# Substitutions in a nanobody against an Xre-like antitoxin domain

The target is the antitoxin Xre-like helix-turn-helix domain-containing protein from Idiomarinaceae.

Target sequence: MSYALSVNPIVFKERNNAYTLNDDQVAVSRFKRILEEWGVQPALWANILVGISIQTIEAPEQKLDQRLTPDQRERLFLVASYDDALKALFLQEQHRREWIQNKHQSLDGYSPLDILTCGSLLAMDELNDYLQRIIRS

Starting nanobody, numbered sequentially: EVQLVESGGGLVQAGGSLRLSCAASGSSLGGGLVRWYRQAPGKQRELVASIAADGTTKYVDSVKGRFTISRDNAENTLYLQMNSLKPEDTAVYYCWDALVALTFGDYWGQGTQVTVSS

The predicted pose of the binder on its target:
């Protein structure tokens, strides 16, 4: 075997094809709740969920009228994964909020929020890998 | 500058007890996931015990029933109570805290030497 994929292409396609508009609306609602718990300003939400307006993120049941792209769903999955990881790492909500917002030496002086809002799905996936490594250790 | 400072090690006879302590200088411990590791000569560092954010403790099989991990949030201190010590417990012991690690990166203190003689 000359290489190993971290993503199974068949499973990825099947998962994305199975999502309904209602599933996407629920996922965006969860995204909004997570960002609110982290204290992330609404002005930044559309920088994380690229291609969906702030107004739609505020009210997805009323305003999301087409299915998300696979890229958008991956961003929602990664944010949910950070939420689960941070709850495993920090009991107190305030520590999770501070970690998300503050700059850290461990992240070359960037904050997780800098990483989330830069637009790169690869950067978001790298942050997830970092958190998962710490939890598995 | 943040440092993790381990203390409480020493030379002890087999069957004896020691209590290790850990504090952070320049910061506080986070109150979430914490761990003790040890590194014996010529071996890789290994996990000994942890307290998860929800308070669940875990231990490597070789120390179960003999070691107890605990923390004192008022004193900002992590402890490892080591009873019924065996020569194979001889190692340098290191503490680890999630807030320190996620803020400052892969940082280790000097550790504290535990030597168990037969």
């Amino acid at each position: 075997m000359s290489y190993a994929l971290s993503v199974n292409p068949i499973v990825f396609k099947e998962r994305n094809n199975a999502y309904t508009l209602n599933d996407d609306q629920v996922a965006v609602s969860r995204f909004k709740r997570i960002l609110e718990e982290w204290g992330v300003q609404p002005a930044l939400w559309a920088n994380i969920l690229v291609g969906i307006s702030i107004q739609t993120i505020e009210a997805p049941e009323q305003k999301l009228d087409q299915r998300l792209t696979p890229d958008q769903r991956e961003r929602l999955f990664l944010v949910a994964s950070y939420d689960d990881a941070l709850k495993a790492l920090f009991l107190q909500e305030q520590h999770r909020r501070e970690w998300i917002q503050n700059k850290h030496q461990s992240l070359d002086g960037y904050s997780p929020l800098d990483i989330l809002t830069c637009g790169s799905l690869l950067a978001m996936d790298e942050l997830n890998d970092y958190l998962q490594r710490i939890i598995r250790s | 500058e943040v440092q993790l400072v381990e203390s409480g090690g020493g030379l002890v006879q087999a069957g004896g007890s020691l209590r290790l302590s850990c504090a952070a200088s320049g910061s506080s411990l986070g109150g979430g996931l914490v761990r003790w590791y040890r590194q014996a000569p010529g071996k890789q560092r290994e996990l000994v015990a942890s307290i998860a954010a929800d308070g669940t403790t875990k231990y490597v099989d070789s120390v179960k029933g003999r070691f107890t991990i605990s923390r004192d949030n008022a004193e900002n201190t992590l402890y490892l109570q080591m009873n019924s010590l065996k020569p194979e417990d001889t190692a340098v012991y290191y503490c680890w805290d999630a807030l320190v690690a996620l803020t400052f990166g892969d940082y280790w203190g000097q550790g504290t030497q535990v030597t168990v003689s037969s």

All structures and binding effects here are predictions, and none is an experimental result.

## Leu99→Trp

Problem: With the starting nanobody as the template, what does Leu99→Trp in CDR3 do?

Solution: The variant is superior by the score and becomes the template. Leucine meets only target Phe90, whereas tryptophan also reaches the target's helical His95, Glu98 and Trp99. Its broad ring probably covers surface that leucine leaves exposed, outweighing a lost hydrogen bond from binder Arg35 to target Ser137.

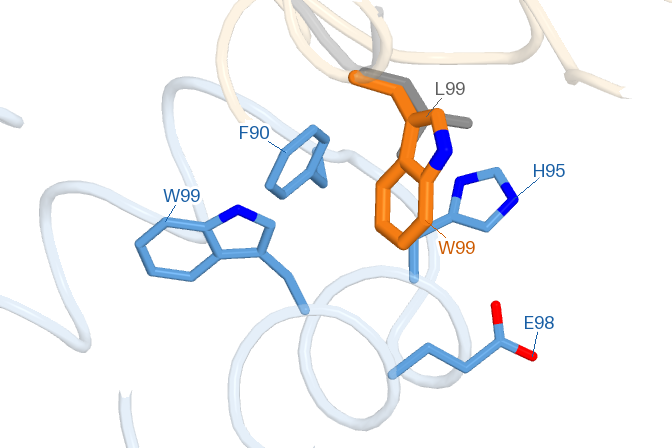
Leu99→Trp beside target Phe90, His95, Glu98 and Trp99, with the old side chain gray, the new one orange and target residues blue. Dashes in these pictures mark polar contacts in a single prediction; a bond that most other predictions lack is treated as absent in the text.

## Ala53→Leu

Problem: How does Ala53→Leu in CDR2 fare?

Solution: It is predicted to be very harmful, so the template stays. Leucine keeps alanine's contacts with target Phe90 and Leu91 and adds Ala88 and Leu89. These gains do not explain the result; the longer side chain may fit awkwardly.

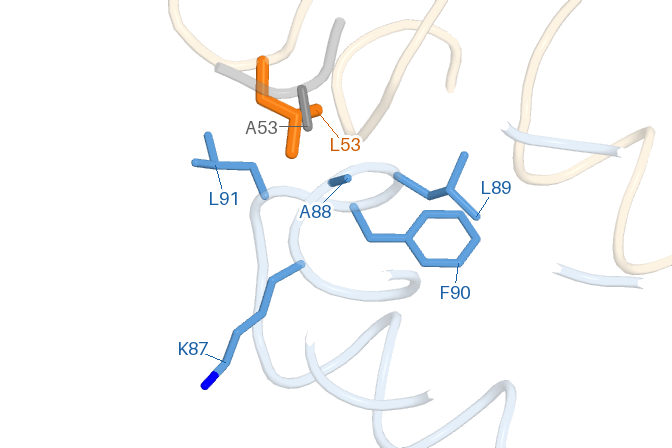
Ala53→Leu beside target residues Lys87 through Leu91.

## Leu33→Tyr, Ala53→Ile, Leu102→Trp

Problem: What follows from Leu33→Tyr in CDR1, Ala53→Ile in CDR2 and Leu102→Trp in CDR3?

Solution: This variant is far inferior by the score and cannot be placed reliably. In the template, binder Leu33 pairs backbones with target Leu89, and binder Leu102 nestles among target Leu89, Phe90, Trp99 and Tyr130. Crowding is plausible, but no substitution can be singled out.

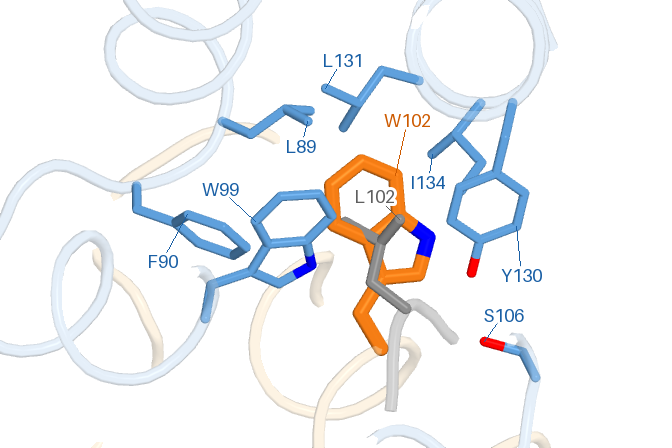
Leu102→Trp among target residues including Leu89, Phe90, Trp99 and Tyr130.

## Leu33→Tyr, Arg35→Leu, Ala98→Ile

Problem: How do Leu33→Tyr and Arg35→Leu in CDR1 combine with Ala98→Ile in CDR3?

Solution: Together they are predicted to be very harmful, and the binding position becomes uncertain. Leucine cannot reproduce arginine's hydrogen bonds to the backbone of target Ile134 and Ile135. The other substitutions add bulk beside target Leu89, which may also matter.

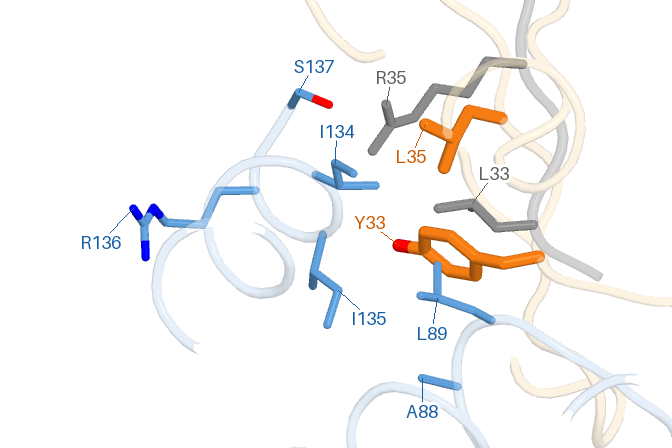
Leu33→Tyr and Arg35→Leu with target Ala88, Leu89 and Ile134 through Ser137.

## Gly30→Ser, Ala53→Leu, Phe104→Tyr

Problem: Does pairing Ala53→Leu with Gly30→Ser in CDR1 and Phe104→Tyr in CDR3 improve the template?

Solution: No, the variant is inferior by the score. Binder Leu53 gains target Ala88 and Leu89 but loses Leu91. Serine drops glycine's faint contact with target His95, while tyrosine rests against target Gln105, which phenylalanine only grazes. Leu53 is the likeliest liability, given its result alone.

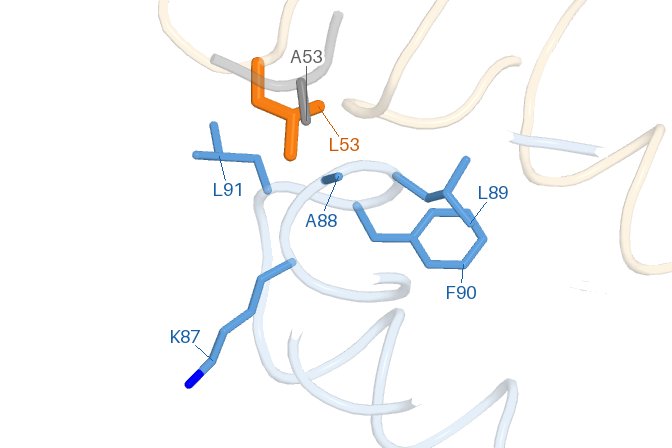
Ala53→Leu near target Ala88, Leu89, Phe90 and Leu91.

## Ala98→Met, Phe104→Tyr

Problem: What happens with Ala98→Met and Phe104→Tyr, both in CDR3?

Solution: The pair is predicted to be very harmful, with no dependable binding arrangement. Binder Ala98 only brushes target Leu89 and Phe90, but light contact need not mean spare room. Methionine is the stronger suspect, since the previous variant still docks with Tyr104.

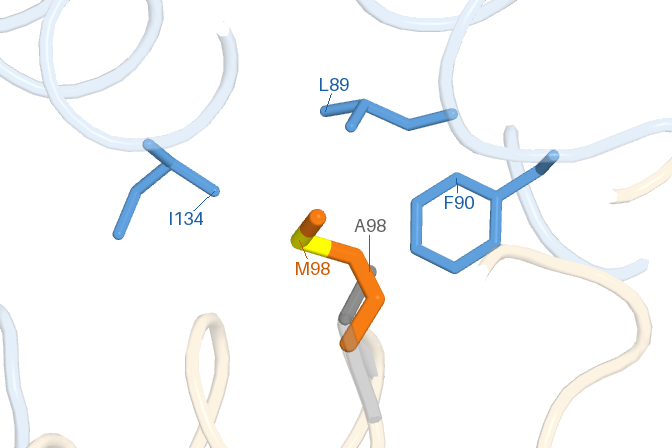
Ala98→Met beside target Leu89, Phe90 and Ile134.

## Arg35→Leu

Problem: What is the effect of Arg35→Leu alone?

Solution: By the score, it is far inferior to the template. Arginine hydrogen-bonds to the backbone of target Ile134 and Ile135 and lies against Ser137; leucine makes no lasting contact. Carbonyls at a helix end often lack partners, which probably explains the value of a long, positively charged donor here.

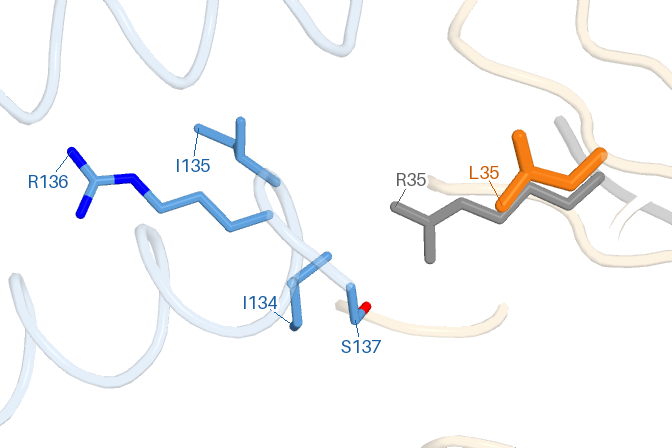
Arg35→Leu beside target Ile134, Ile135, Arg136 and Ser137.

## Ala53→Phe, Trp99→Leu

Problem: How does the template respond to Ala53→Phe in CDR2 with Trp99→Leu in CDR3?

Solution: The combination is predicted to be very harmful, and its placement is unresolved. It removes the ring that reaches target His95, Glu98 and Trp99. The starting nanobody docks with Leu99, however, so phenylalanine crowding target Phe90 and Leu91 probably contributes.

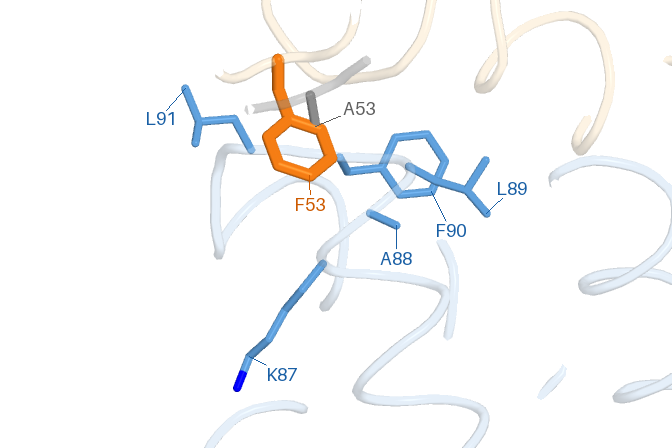
Ala53→Phe, laid onto the template's pose, with target Lys87 through Leu91.

## Gly30→Glu, Ala98→Asp

Problem: What do the acidic substitutions Gly30→Glu in CDR1 and Ala98→Asp in CDR3 do?

Solution: They yield a variant far inferior by the score, without a trustworthy complex. Binder Gly30 has only a slight contact with target His95 to lose. Aspartate would put charge beside nonpolar target Leu89 and Phe90, a likely cost, though its effect is not isolated.

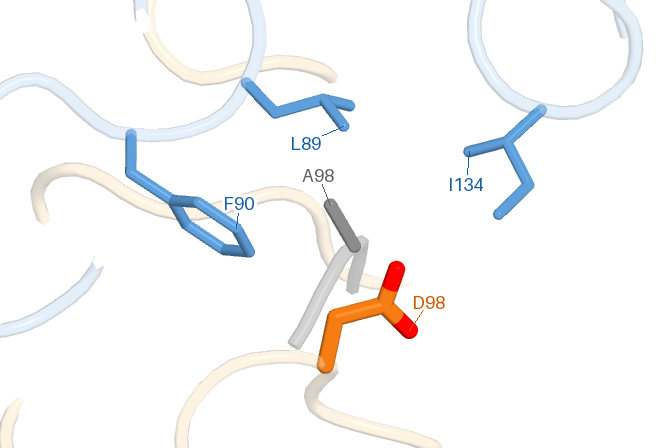
Ala98→Asp beside target Leu89, Phe90 and Ile134.

## Gly31→Phe, Gly32→Asp, Leu102→Ile

Problem: How do Gly31→Phe and Gly32→Asp in CDR1 fare with Leu102→Ile in CDR3?

Solution: The set is predicted to be harmful. Where the glycines hardly engage, phenylalanine pairs backbones with target Leu91 and touches Gln92, and aspartate meets target Phe90 and hydrogen-bonds to His95. Isoleucine trades side-chain contact with target Tyr130 for Leu131. Meanwhile, binder Arg35 shifts a hydrogen bond from target Ile134 to Ser137, and binder Trp99 loses target His95. These disturbances may outweigh the gains.

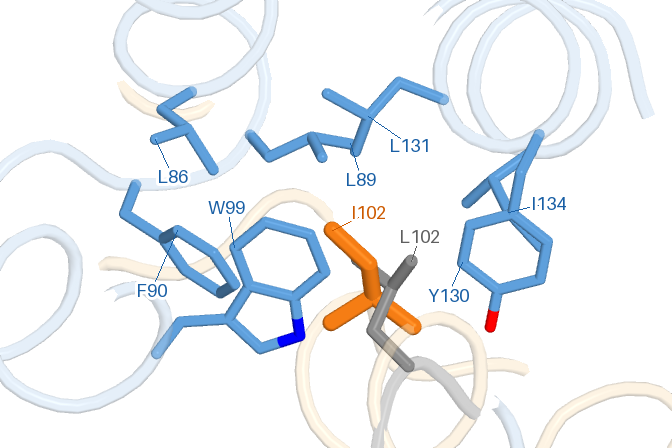
Leu102→Ile among target residues including Leu89, Phe90, Trp99, Tyr130 and Leu131.

## Ala98→Asn, Leu102→Asn

Problem: What results from Ala98→Asn and Leu102→Asn in CDR3?

Solution: The variant is far inferior by the score and finds no convincing position. Both original side chains face nonpolar target Leu89 and Phe90. Amides buried there would probably lose water without finding replacement partners.

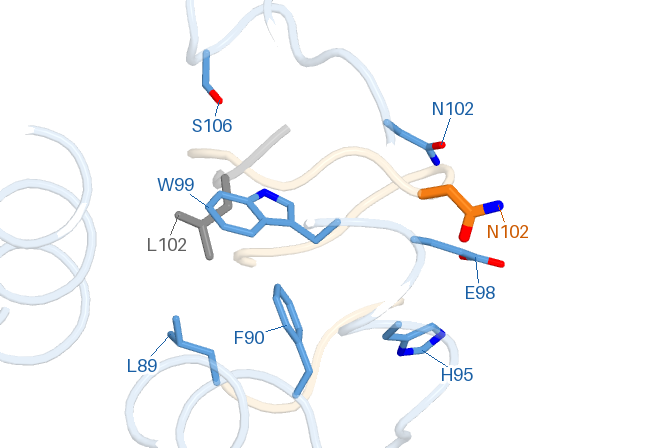
Leu102→Asn, laid onto the template's pose, near target Leu89, Phe90, Trp99 and Ser106.

## Gly32→Phe, Thr103→Tyr

Problem: What about Gly32→Phe in CDR1 with Thr103→Tyr in CDR3?

Solution: These substitutions are predicted to be very harmful, leaving the docking in doubt. Binder Gly32 skims target Leu89 through Leu91, and binder Thr103 pairs backbones with target Gln105 and Ser106. Either ring might obstruct that close approach.

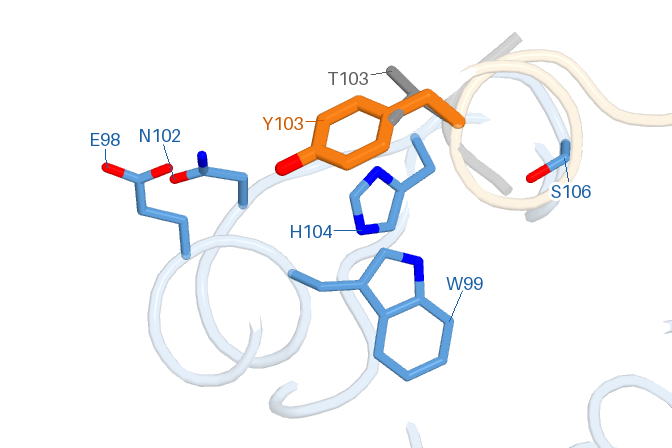
Thr103→Tyr near target Glu98, Trp99, His104 and Ser106.

## Thr103→Ser

Problem: What does Thr103→Ser in CDR3 change?

Solution: It is predicted to be harmless but brings no clear gain, so the template stays. Serine keeps the backbone hydrogen bonds with target Gln105 and Ser106, suggesting that threonine's methyl group matters little.

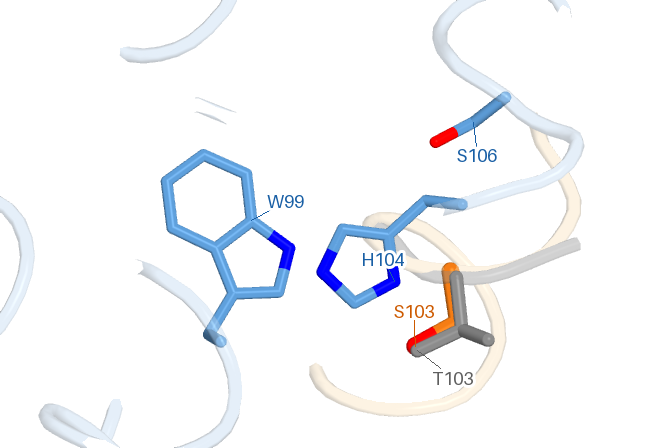
Thr103→Ser beside target Trp99, His104 and Ser106.

## Gly30→Thr, Leu102→Met

Problem: How do Gly30→Thr in CDR1 and Leu102→Met in CDR3 fare?

Solution: Superior by the score, this variant becomes the template. Methionine retains target Leu89, Phe90 and Trp99, keeps the backbone hydrogen bonds to Trp99 and Ser106, and exchanges Tyr130 for Ile134. Its flexible, nonpolar chain plausibly suits this pocket. Threonine forms no persistent contact, but neither substitution can be credited alone.

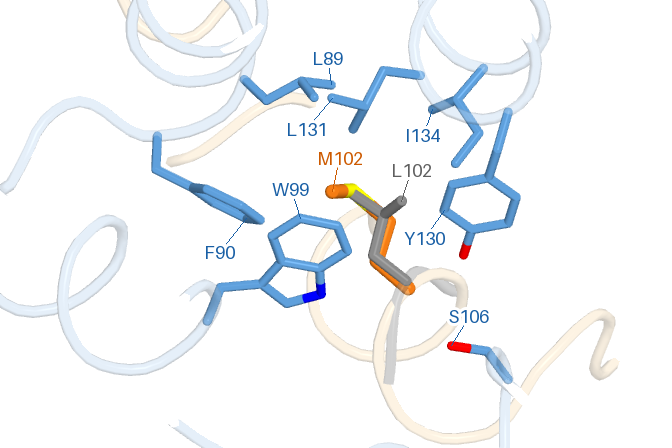
Leu102→Met among target residues including Leu89, Phe90, Trp99, Tyr130 and Ile134.

## Gly32→Asn, Ala53→Val, Met102→Leu

Problem: What follows from Gly32→Asn in CDR1, Ala53→Val in CDR2 and Met102→Leu in CDR3?

Solution: The combination is predicted to be helpful and becomes the template, with Thr30 and Trp99 carried forward. Unlike glycine, asparagine sits against target Phe90 and hydrogen-bonds to His95. Valine adds target Ala88 to alanine's Leu89, Phe90 and Leu91, perhaps fitting because it is shorter than leucine. The restored leucine keeps methionine's contacts and adds target Leu131. Their separate contributions are unknown.

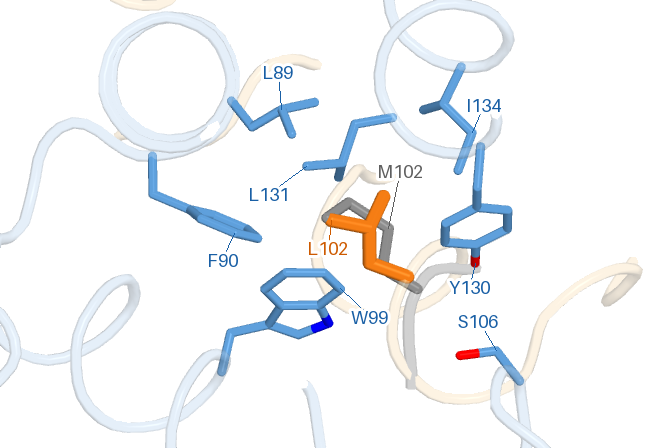
Met102→Leu among target residues including Leu89, Phe90, Trp99, Leu131 and Ile134.

## Gly31→Arg, Asn32→His, Arg35→His

Problem: What do Gly31→Arg, Asn32→His and Arg35→His do in CDR1?

Solution: The variant is far inferior by the score, and the template stays. Binder Arg31 keeps the backbone pairing with target Leu91 and adds contact with Leu91 and Gln92, while His32 preserves asparagine's contacts. Binder His35, however, loses the hydrogen bonds to target Ile134 and Ile135 and only grazes Ser137. That loss is the likeliest cause, echoing Arg35→Leu.

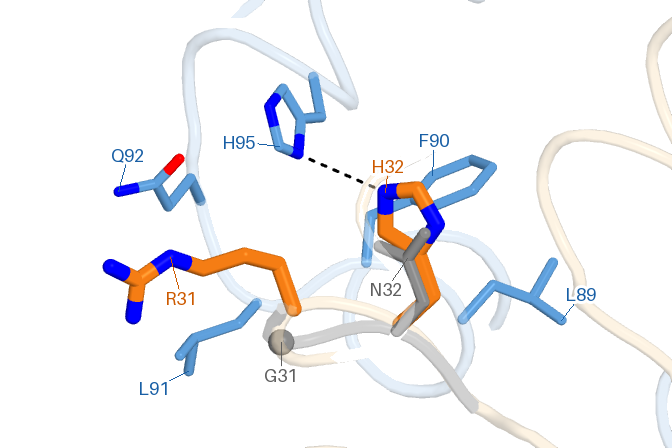
Gly31→Arg and Asn32→His beside target Leu89 through Gln92 and His95.

## What this target wants from a binder

The best design carries Gly30→Thr, Gly32→Asn, Ala53→Val and Leu99→Trp. It is far superior to the start by the score, and its interface is predicted with confidence.

Final sequence: EVQLVESGGGLVQAGGSLRLSCAASGSSLTGNLVRWYRQAPGKQRELVASIAVDGTTKYVDSVKGRFTISRDNAENTLYLQMNSLKPEDTAVYYCWDAWVALTFGDYWGQGTQVTVSS

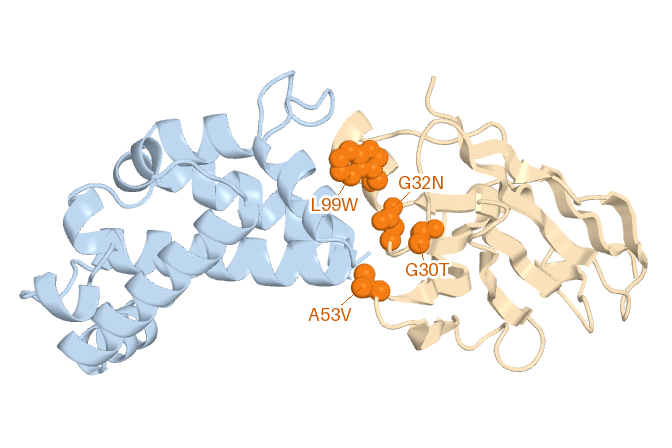
The final complex, with the target pale blue, the binder pale orange and side chains that differ from the start as orange spheres.

The predictions favor nonpolar cover for target Leu89, Phe90 and Trp99. That means tryptophan at binder position 99, leucine or methionine at 102, and compact alanine or valine at 53, with Leu33 and Ala98 retained beside target Leu89.

They also favor hydrogen bonds around this patch. Binder Arg35 reaches the backbone of target Ile134 and Ile135, and binder Asn32 meets target His95. Backbone pairing joins binder Gly31 and Leu33 to target Leu91 and Leu89, and binder position 103, where threonine or serine serves, to target Gln105 and Ser106.

The clearest substitutions to avoid are Arg35→Leu and Ala53→Leu, each predicted to be very harmful alone. Evidence from combined substitutions also argues against histidine at binder position 35, anything larger than alanine at 98, asparagine at 102, and large aromatic rings at 33, 53, 102 or 103. The predictions favor a close fit that preserves the existing hydrogen bonds over simply adding contacts.